User: The target is a thioesterase domain-containing protein from Parvularcula.

Target sequence: MTDDFFPPANDAAIARIDDWRDRSSVLQWLAFSASIDDDGLLYRLSFAEHHIGNPAIRAIHGGVVSSFLQVCALAEIRGRGGPTITAKPVSVHCDFLRPAKGEDLLGRAVVIQRGTRLVFLELTGFQSDAGKPVAKANVAIRLHTDDTA

Starting minibinder: DDEEFLILIQAQHLYGPAPPPNPFDDDFRFRLHVSIDDGYISINRDAFDLKKRKRESELSVRISIEDFRREAAKAPNSFESLFRKFLRDL

A model of the two together, with the target as the first chain:
Amino acid sequence: MTDDFFPPANDAAIARIDDWRDRSSVLQWLAFSASIDDDGLLYRLSFAEHHIGNPAIRAIHGGVVSSFLQVCALAEIRGRGGPTITAKPVSVHCDFLRPAKGEDLLGRAVVIQRGTRLVFLELTGFQSDAGKPVAKANVAIRLHTDDTA
Amino acid sequence: DDEEFLILIQAQHLYGPAPPPNPFDDDFRFRLHVSIDDGYISINRDAFDLKKRKRESELSVRISIEDFRREAAKAPNSFESLFRKFLRDL
């Protein structure tokens, strides 16, 4: 756990993320899942061939990588924020640093700032080596009126 | 899933880099920014050479959500179509 902006991740957060995945064709297509380790929520895209954007080198499409990171950001808020939080994405800024191999893709989110209406997160995407990320993203998410911080 | 979520996902699929960053020793950074503001979607994409500190390519588009939806629906294997198709095939 790296911030005070939201409650620590727990099994209820996982259950909320799983429920979202069961209702979302996007999350299902991404083969998205979340688990908890000592550092908080760890997100996973379970690799499938339809994720490939460059078959010559078997690289995951850049739009799939950045979409996965956007989903990680929303999962962080919807998972930790509880069942009544309403969050909608506003923007994604993604730096693509290395080709993502045709393997599982992992994601980690850090909440940088939480205002009344906007939350800013930093997302890191990586595979076998967290010290050599394949992408980093900054995501802005808008919180709506039914939830108080 | 809500409209803003789907629009941003579609934009990333259509404008995200399919080719990887430069495979040579030169450091390149592909950057993609997509955002929704006041009924418009903005998409900016570039490749930046970190050693030369120089932008090698760029694309900048601002389009209404209505027009974006119309253009996305014309594309073969549109993002929504690909999701439905591939989910059925998995």
């Amino acid at each position: 756990m790296t911030d005070d902006f939201f409650p620590p991740a727990n099994d209820a957060a996982i259950a909320r993320i799983d429920d979202w995945r069961d209702r979302s064709s996007v999350l299902q297509w991404l083969a998205f899942s979340a688990s908890i380790d000592d550092d908080g929520l760890l997100y996973r895209l379970s690799f499938a061939e339809h994720h490939i954007g460059n078959p010559a080198i078997r690289a995951i499409h850049g739009g799939v990588v950045s979409s996965f990171l956007q989903v990680c950001a929303l999962a962080e808020i919807r998972g930790r924020g509880g069942p009544t939080i309403t969050a909608k994405p506003v923007s994604v800024h993604c730096d693509f640093l290395r080709p993502a191999k045709g393997e599982d893709l992992l994601g980690r989110a850090v909440v940088i700032q939480r205002g009344t209406r906007l939350v800013f997160l930093e997302l890191t995407g990586f595979q076998s080596d967290a010290g050599k990320p394949v992408a980093k993203a900054n995501v802005a998410i808008r919180l709506h009126t039914d939830d108080t911080a | 899933d809500d409209e803003e979520f789907l629009i941003l996902i579609q934009a990333q699929h259509l404008y995200g880099p399919a080719p990887p960053p430069n495979p040579f020793d030169d450091d390149f950074r592909f950057r993609l920014h997509v955002s929704i503001d006041d009924g418009y979607i903005s998409i900016n994409r570039d490749a930046f050479d970190l050693k030369k500190r120089k932008r090698e390519s760029e694309l900048s588009v601002r389009i209404s959500i209505e027009d974006f939806r119309r253009e996305a629906a014309k594309a073969p294997n549109s993002f929504e179509s690909l999701f439905r198709k591939f989910l059925r095939d998995l």

All structures here are modeled, so every effect on binding is a prediction, not a measurement.

How does the first candidate, with binder mutations D2N and E4D, fare?

Advisor: It scores level with the starting design, which stays the baseline. Binder D2, in the opening loop, rests against target K88, whereas N2 only grazes it. Position 4 in helix 1 makes marginal contact with either acid, so little is at stake.

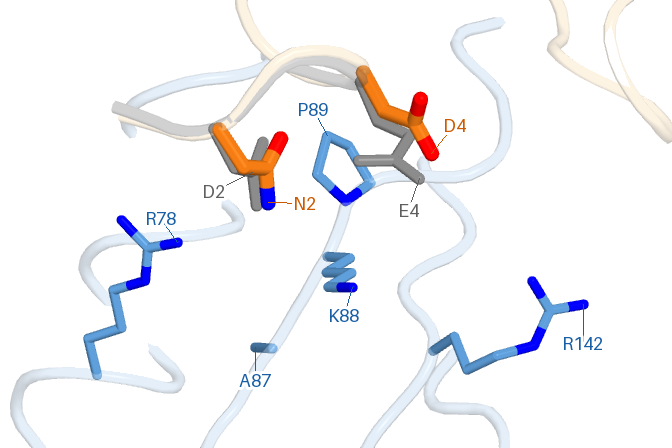
D2N and E4D near target K88 and P89, with old side chains gray, new ones orange and target residues blue. In every panel, a dashed line is a polar contact in that particular model; the text counts only contacts that most of the models share.

User: What about L8F, R31K and L32S?

Advisor: That candidate scores far below the baseline. In helix 1, F8 reaches target Q70, P89 and V92, and in strand 1, K31 keeps the contact with target D95. S32 retains the backbone hydrogen bond to target C94 but loses leucine's packing against target F96. Losing that hydrophobic side chain may be costly, though three simultaneous mutations leave the cause open.

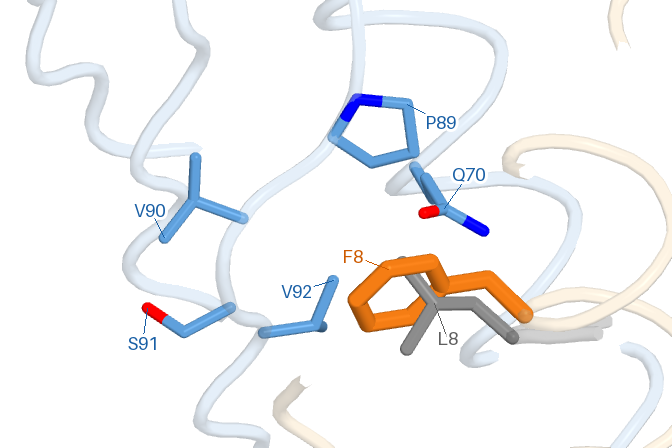
L8F beside target Q70, P89 and V92.

User: And F5L with L8F?

Advisor: This pair is computed to be favorable and becomes the baseline. In helix 1, the smaller L5 keeps target V71 and L74 while giving up W20, V26 and P89. F8 extends leucine's contacts with target P89 and V90 to Q70, S91 and V92, and binder Q12 gains a hydrogen bond to target S67. Moving the aromatic bulk one turn along may seat the helix better.

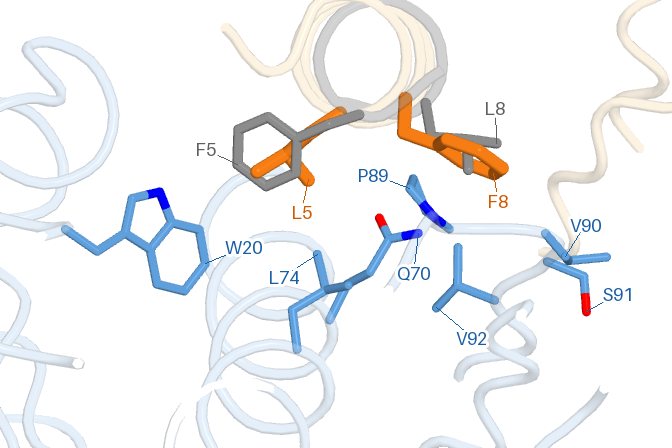
F5L and L8F among target Q70, L74, P89 and V92.

User: What happens with D2E, Q12K and D26N?

Advisor: They score far below the baseline, and no reliable bound arrangement emerges. Binder D2 has a salt bridge to target R78 at stake, while D26 has no lasting contact. Q12 in helix 1 hydrogen-bonds to target S66, S67 and Q70. Its amide can both donate and accept, so lysine, a charged donor, plausibly disrupts that network.

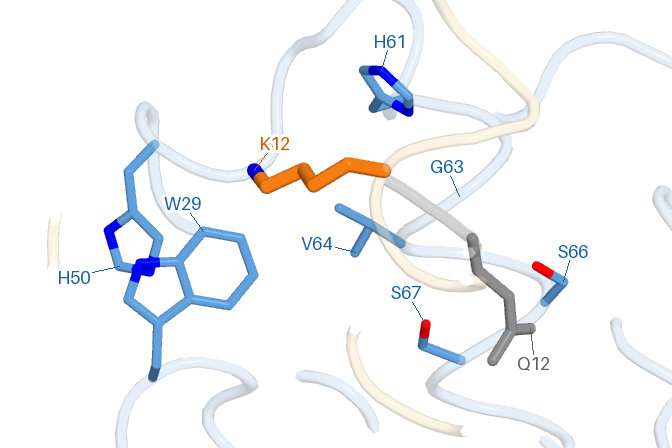
Q12K laid onto the baseline pose, near target G63, S66 and S67.

User: How do D26V and F83D compare?

Advisor: They are computed to be about neutral, and the baseline stands. Loop position 26 stays clear of the target. F83 in helix 3 lies against target S25, V26 and W29, and aspartate gives up all of them, suggesting that this contact is dispensable.

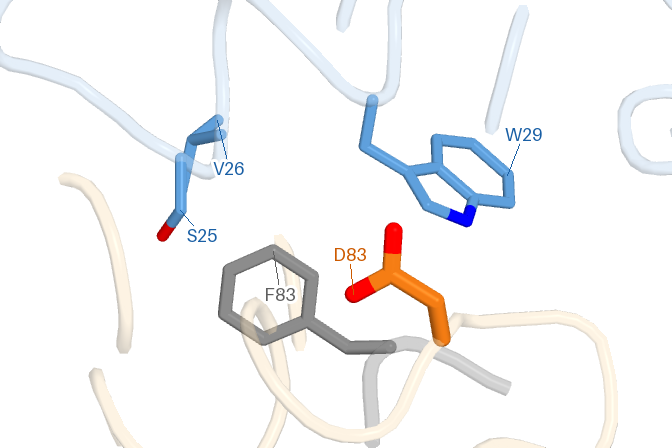
F83D by target S25, V26 and W29.

User: What do L5N, L6M and Q12E do?

Advisor: These helix 1 mutations are computed to be strongly unfavorable, leaving the binder's placement uncertain. L6 only brushes target V26, but N5 puts a polar group where leucine meets target V71 and L74. E12 loses glutamine's side-chain donor and adds charge. Either of those changes could be responsible.

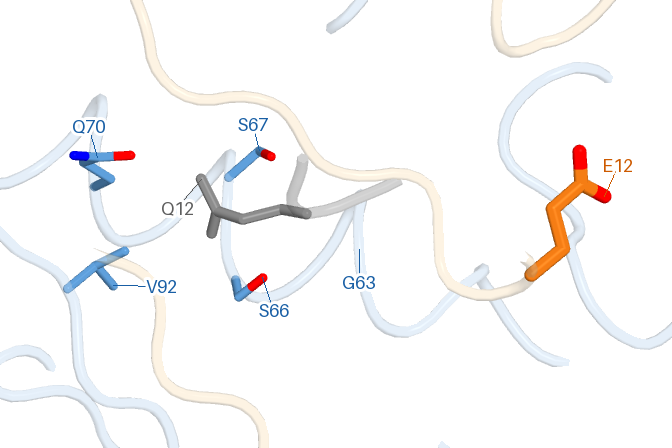
Q12E laid onto the baseline pose, near target S66, S67 and Q70.

User: What about E4S with F8L?

Advisor: It scores below the baseline. S4 touches target P89 just as glutamate does. L8 keeps target Q70 and P89 but no longer covers V90, S91 and V92. The broad ring probably suits that strand surface better, although the mutation is not tested alone.

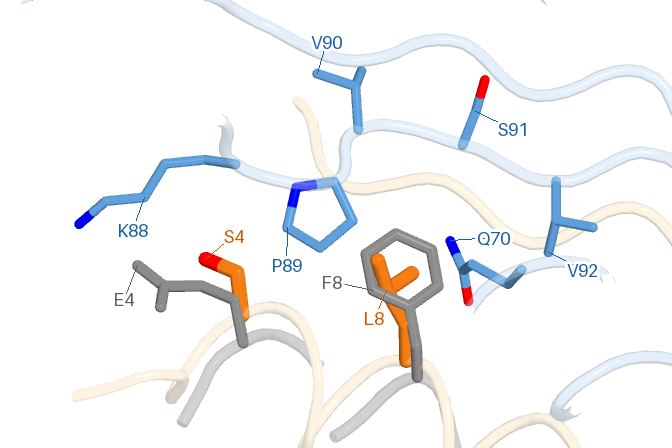
F8L and E4S near target Q70, P89, V90 and V92.

User: And H13F, D26L and F86Y?

Advisor: The candidate scores about even and is not carried forward. In helix 1, F13 trades histidine's contacts with target H61 for W29, G63 and V64. L26 picks up target P99, while Y86 in helix 3 keeps target W29 but loses Q28 and H50. Gains and losses may cancel.

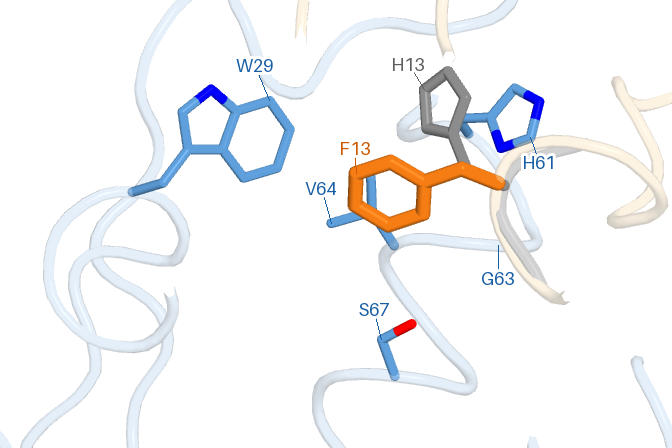
H13F among target W29, H61, G63 and V64.

User: How do G16A, P19A and F30I fare?

Advisor: They score above the baseline and are all carried forward. In the loop after helix 1, A16 settles against target G62 and F96, where glycine offers no side chain. A19 touches target N54 in place of a backbone hydrogen bond. In strand 1, I30 preserves both the backbone bond and the packing with target F96. A snugger loop is a plausible reason, as binder A18 also gains target G53, but no single mutation can take the credit.

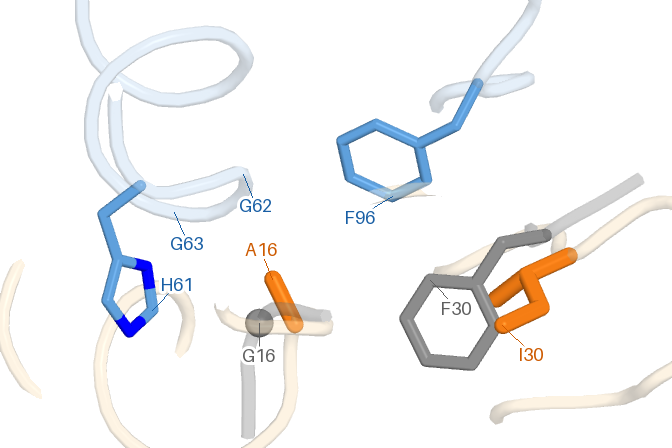
F30I and G16A around target G62 and F96.

User: What comes of L32S, I65L and L82F?

Advisor: The set is computed to be highly unfavorable. Position 65 in helix 2 makes no lasting target contact, and F82 in helix 3 loses leucine's contact with target W29. S32 still bonds to target C94 through its backbone, while binder L5 and Q12 lose some contacts. The mutated positions' contacts hardly explain so large a drop, though leucine at 32 may support the binder's own structure.

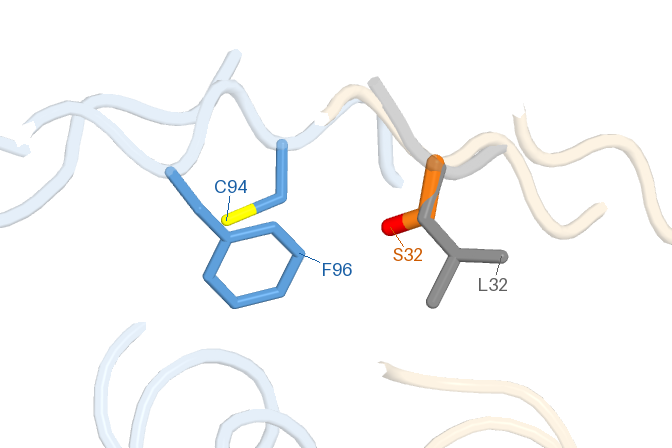
L32S beside target C94 and F96.

User: What about H13I and I36Y?

Advisor: This pair scores below the baseline. I13 meets target G63 and V64 but gives up histidine's packing and backbone hydrogen bond with target H61. Y36 in strand 1 keeps its backbone bond to target V90, gaining nothing from the ring. An earlier candidate loses the H61 contacts at position 13 without a net penalty, so that loss alone is an incomplete explanation.

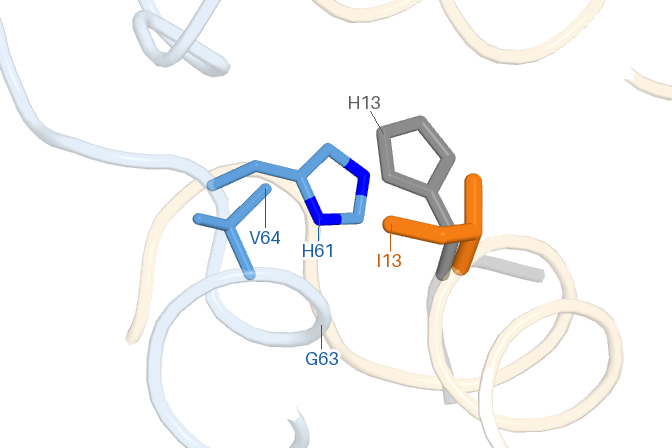
H13I near target H61, G63 and V64.

User: And P21N with V34S?

Advisor: Together they score far below the baseline. Loop residue P21 only skims the target around F96 to P99, and N21 makes no stable contact. S34 keeps strand 1's backbone bond to target V92, yet binder F8 loses target V90 and S91. Losing proline's rigidity or valine's strand-favoring, nonpolar side chain may unsettle the surrounding interface.

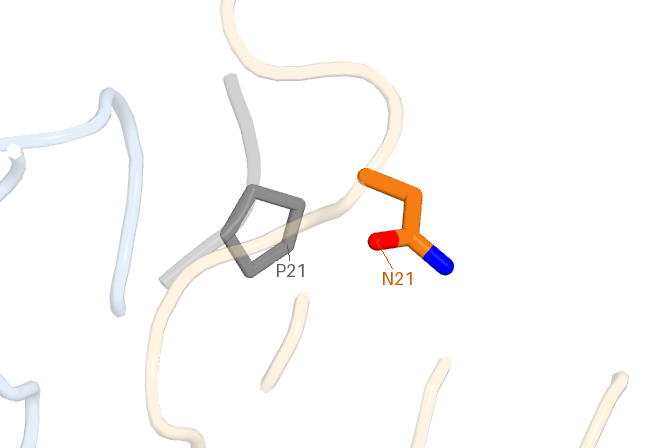
P21N with the old binder laid onto the new pose, and no target residue close enough to draw.

User: How do L32S and V34L turn out?

Advisor: They are computed to be very unfavorable. Both strand positions keep their backbone bonds, to target C94 and V92 respectively. The losses lie elsewhere: binder A16 leaves target G62 and F96, and binder Q12 leaves target V92. These strand side chains may help position the loop and helix.

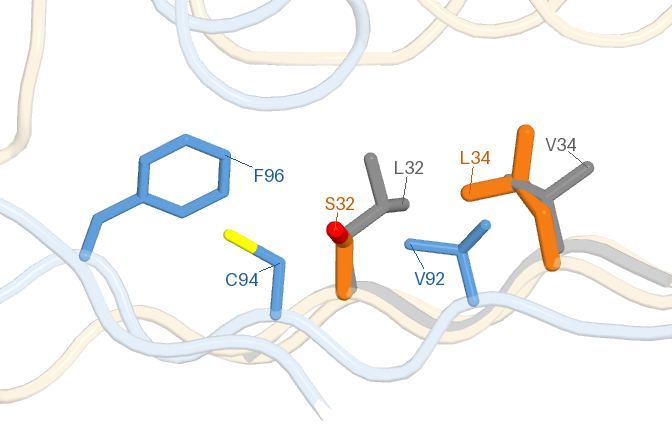
L32S and V34L along target V92, C94 and F96.

User: What about D2E, L32S and I65L?

Advisor: This candidate also scores far below the baseline. E2 keeps aspartate's charge but loses its salt bridge to target R78 and hydrogen bond to target W20. L65 remains off the interface, and S32 keeps its backbone bond to target C94. Every candidate with L32S shows a large drop, making it the leading suspect, though it never appears alone.

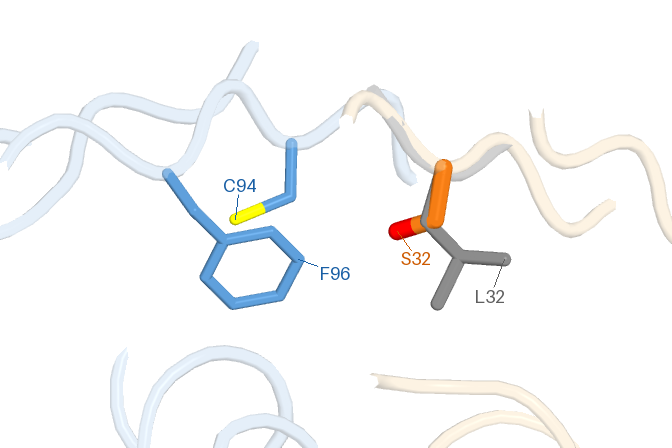
L32S next to target C94 and F96.

User: What is the effect of F8E, Q12M and L32M?

Advisor: It is computed to be strongly unfavorable. Of the ring's broad footprint, E8 retains only target P89. M12 touches target S66 and V92 but loses all of glutamine's hydrogen bonds. M32 keeps the bond to target C94 and adds packing with F96, so the helix mutations look the likelier causes.

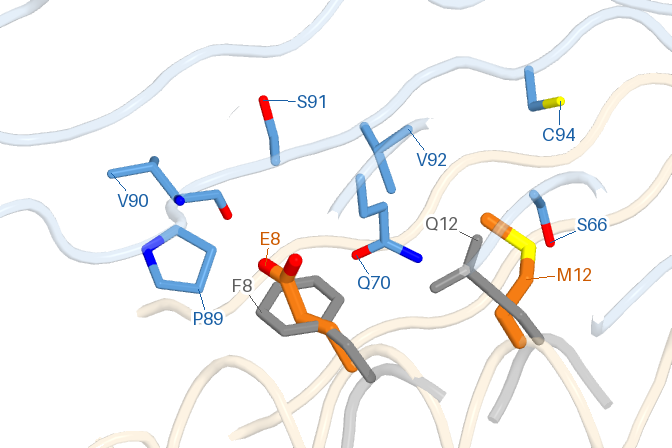
Q12M and F8E near target S66, Q70, P89 and V92.

User: And H13F with V34T?

Advisor: That scores below the baseline. F13 again exchanges target H61 for W29, G63 and V64, and T34 holds the backbone bond to target V92. Binder Q12 loses packing against target G63 and S67. Since H13F also appears in a neutral candidate, suspicion leans toward threonine, which puts a hydroxyl in place of a valine methyl.

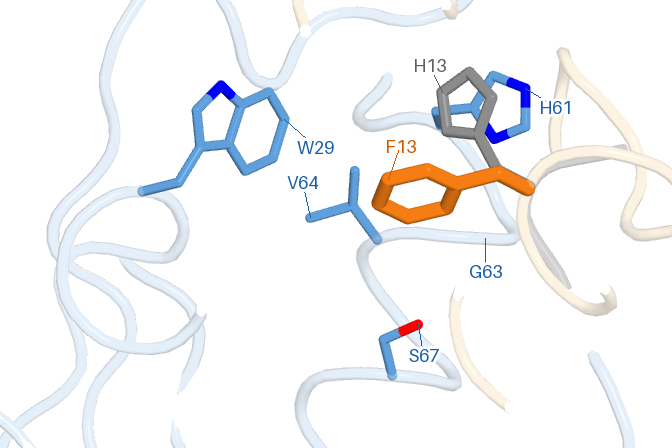
H13F near target W29, H61 and V64.

User: How about Q12L, A18R and R29M?

Advisor: The combination is computed to be unfavorable. L12 touches target S66 and V92, but its side chain cannot hydrogen-bond. In the loop, R18 adds a bond to the backbone of target G53 and contact with H61, while strand position 29 stays peripheral. The loop's gains apparently fail to offset the lost polar network.

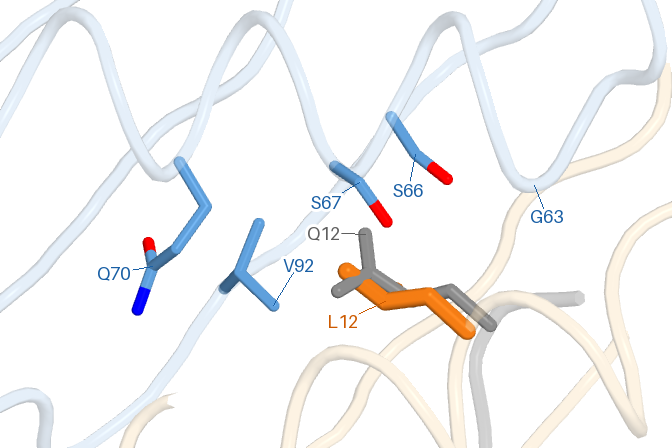
Q12L by target S66, S67, Q70 and V92.

User: What do P17L and R29F give?

Advisor: They score below the baseline. Loop residue L17 keeps the backbone bond to target G62 but loses proline's contact with target F96, which binder A16 also leaves. F29 gains contact with target D95. Proline may hold the loop in a shape that fits the target's ring.

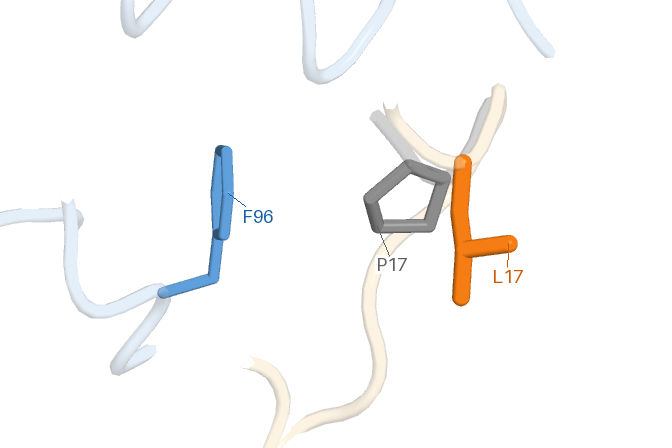
P17L beside target F96.

User: Which design is best overall?

Advisor: The one carrying F5L, L8F, G16A, P19A and F30I. It scores far above the start, with a confidently predicted interface.

Final sequence: DDEELLIFIQAQHLYAPAAPPNPFDDDFRIRLHVSIDDGYISINRDAFDLKKRKRESELSVRISIEDFRREAAKAPNSFESLFRKFLRDL

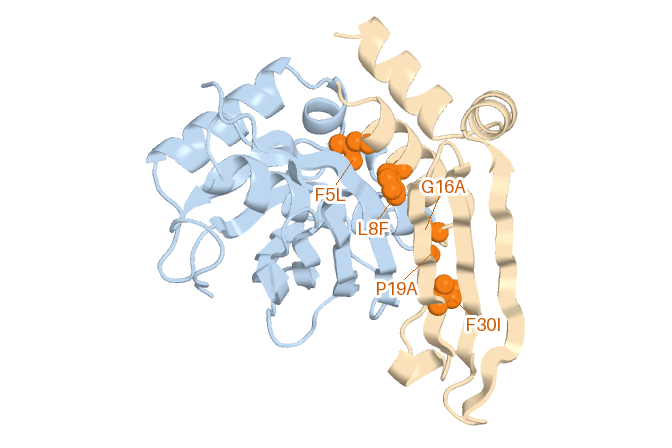
The final complex, with the target pale blue, the binder pale orange and side chains that differ from the start as orange spheres.

User: What does this target want from a binder?

Advisor: The predictions favor a helix, a loop and a strand working together, though residue preferences are inferred from grouped mutations. On binder helix 1, they favor leucine at 5 against target V71 and L74, an aromatic ring at 8 across target P89 to V92, and glutamine at 12 bonding to target S66, S67 and Q70. In the loop, compact A16 and rigid P17 fit target G62 and F96.

Binder strand positions 30, 32, 34 and 36 pair through their backbones with target F96, C94, V92 and V90, and the best design has aliphatic side chains at all four. Helix 3 covers target W29 but appears more tolerant at 83 and 86.

The predictions argue against charged or nonpolar replacements for binder Q12, a smaller or acidic residue at 8, and small polar residues at 32 or 34, even when the backbone hydrogen bonds survive.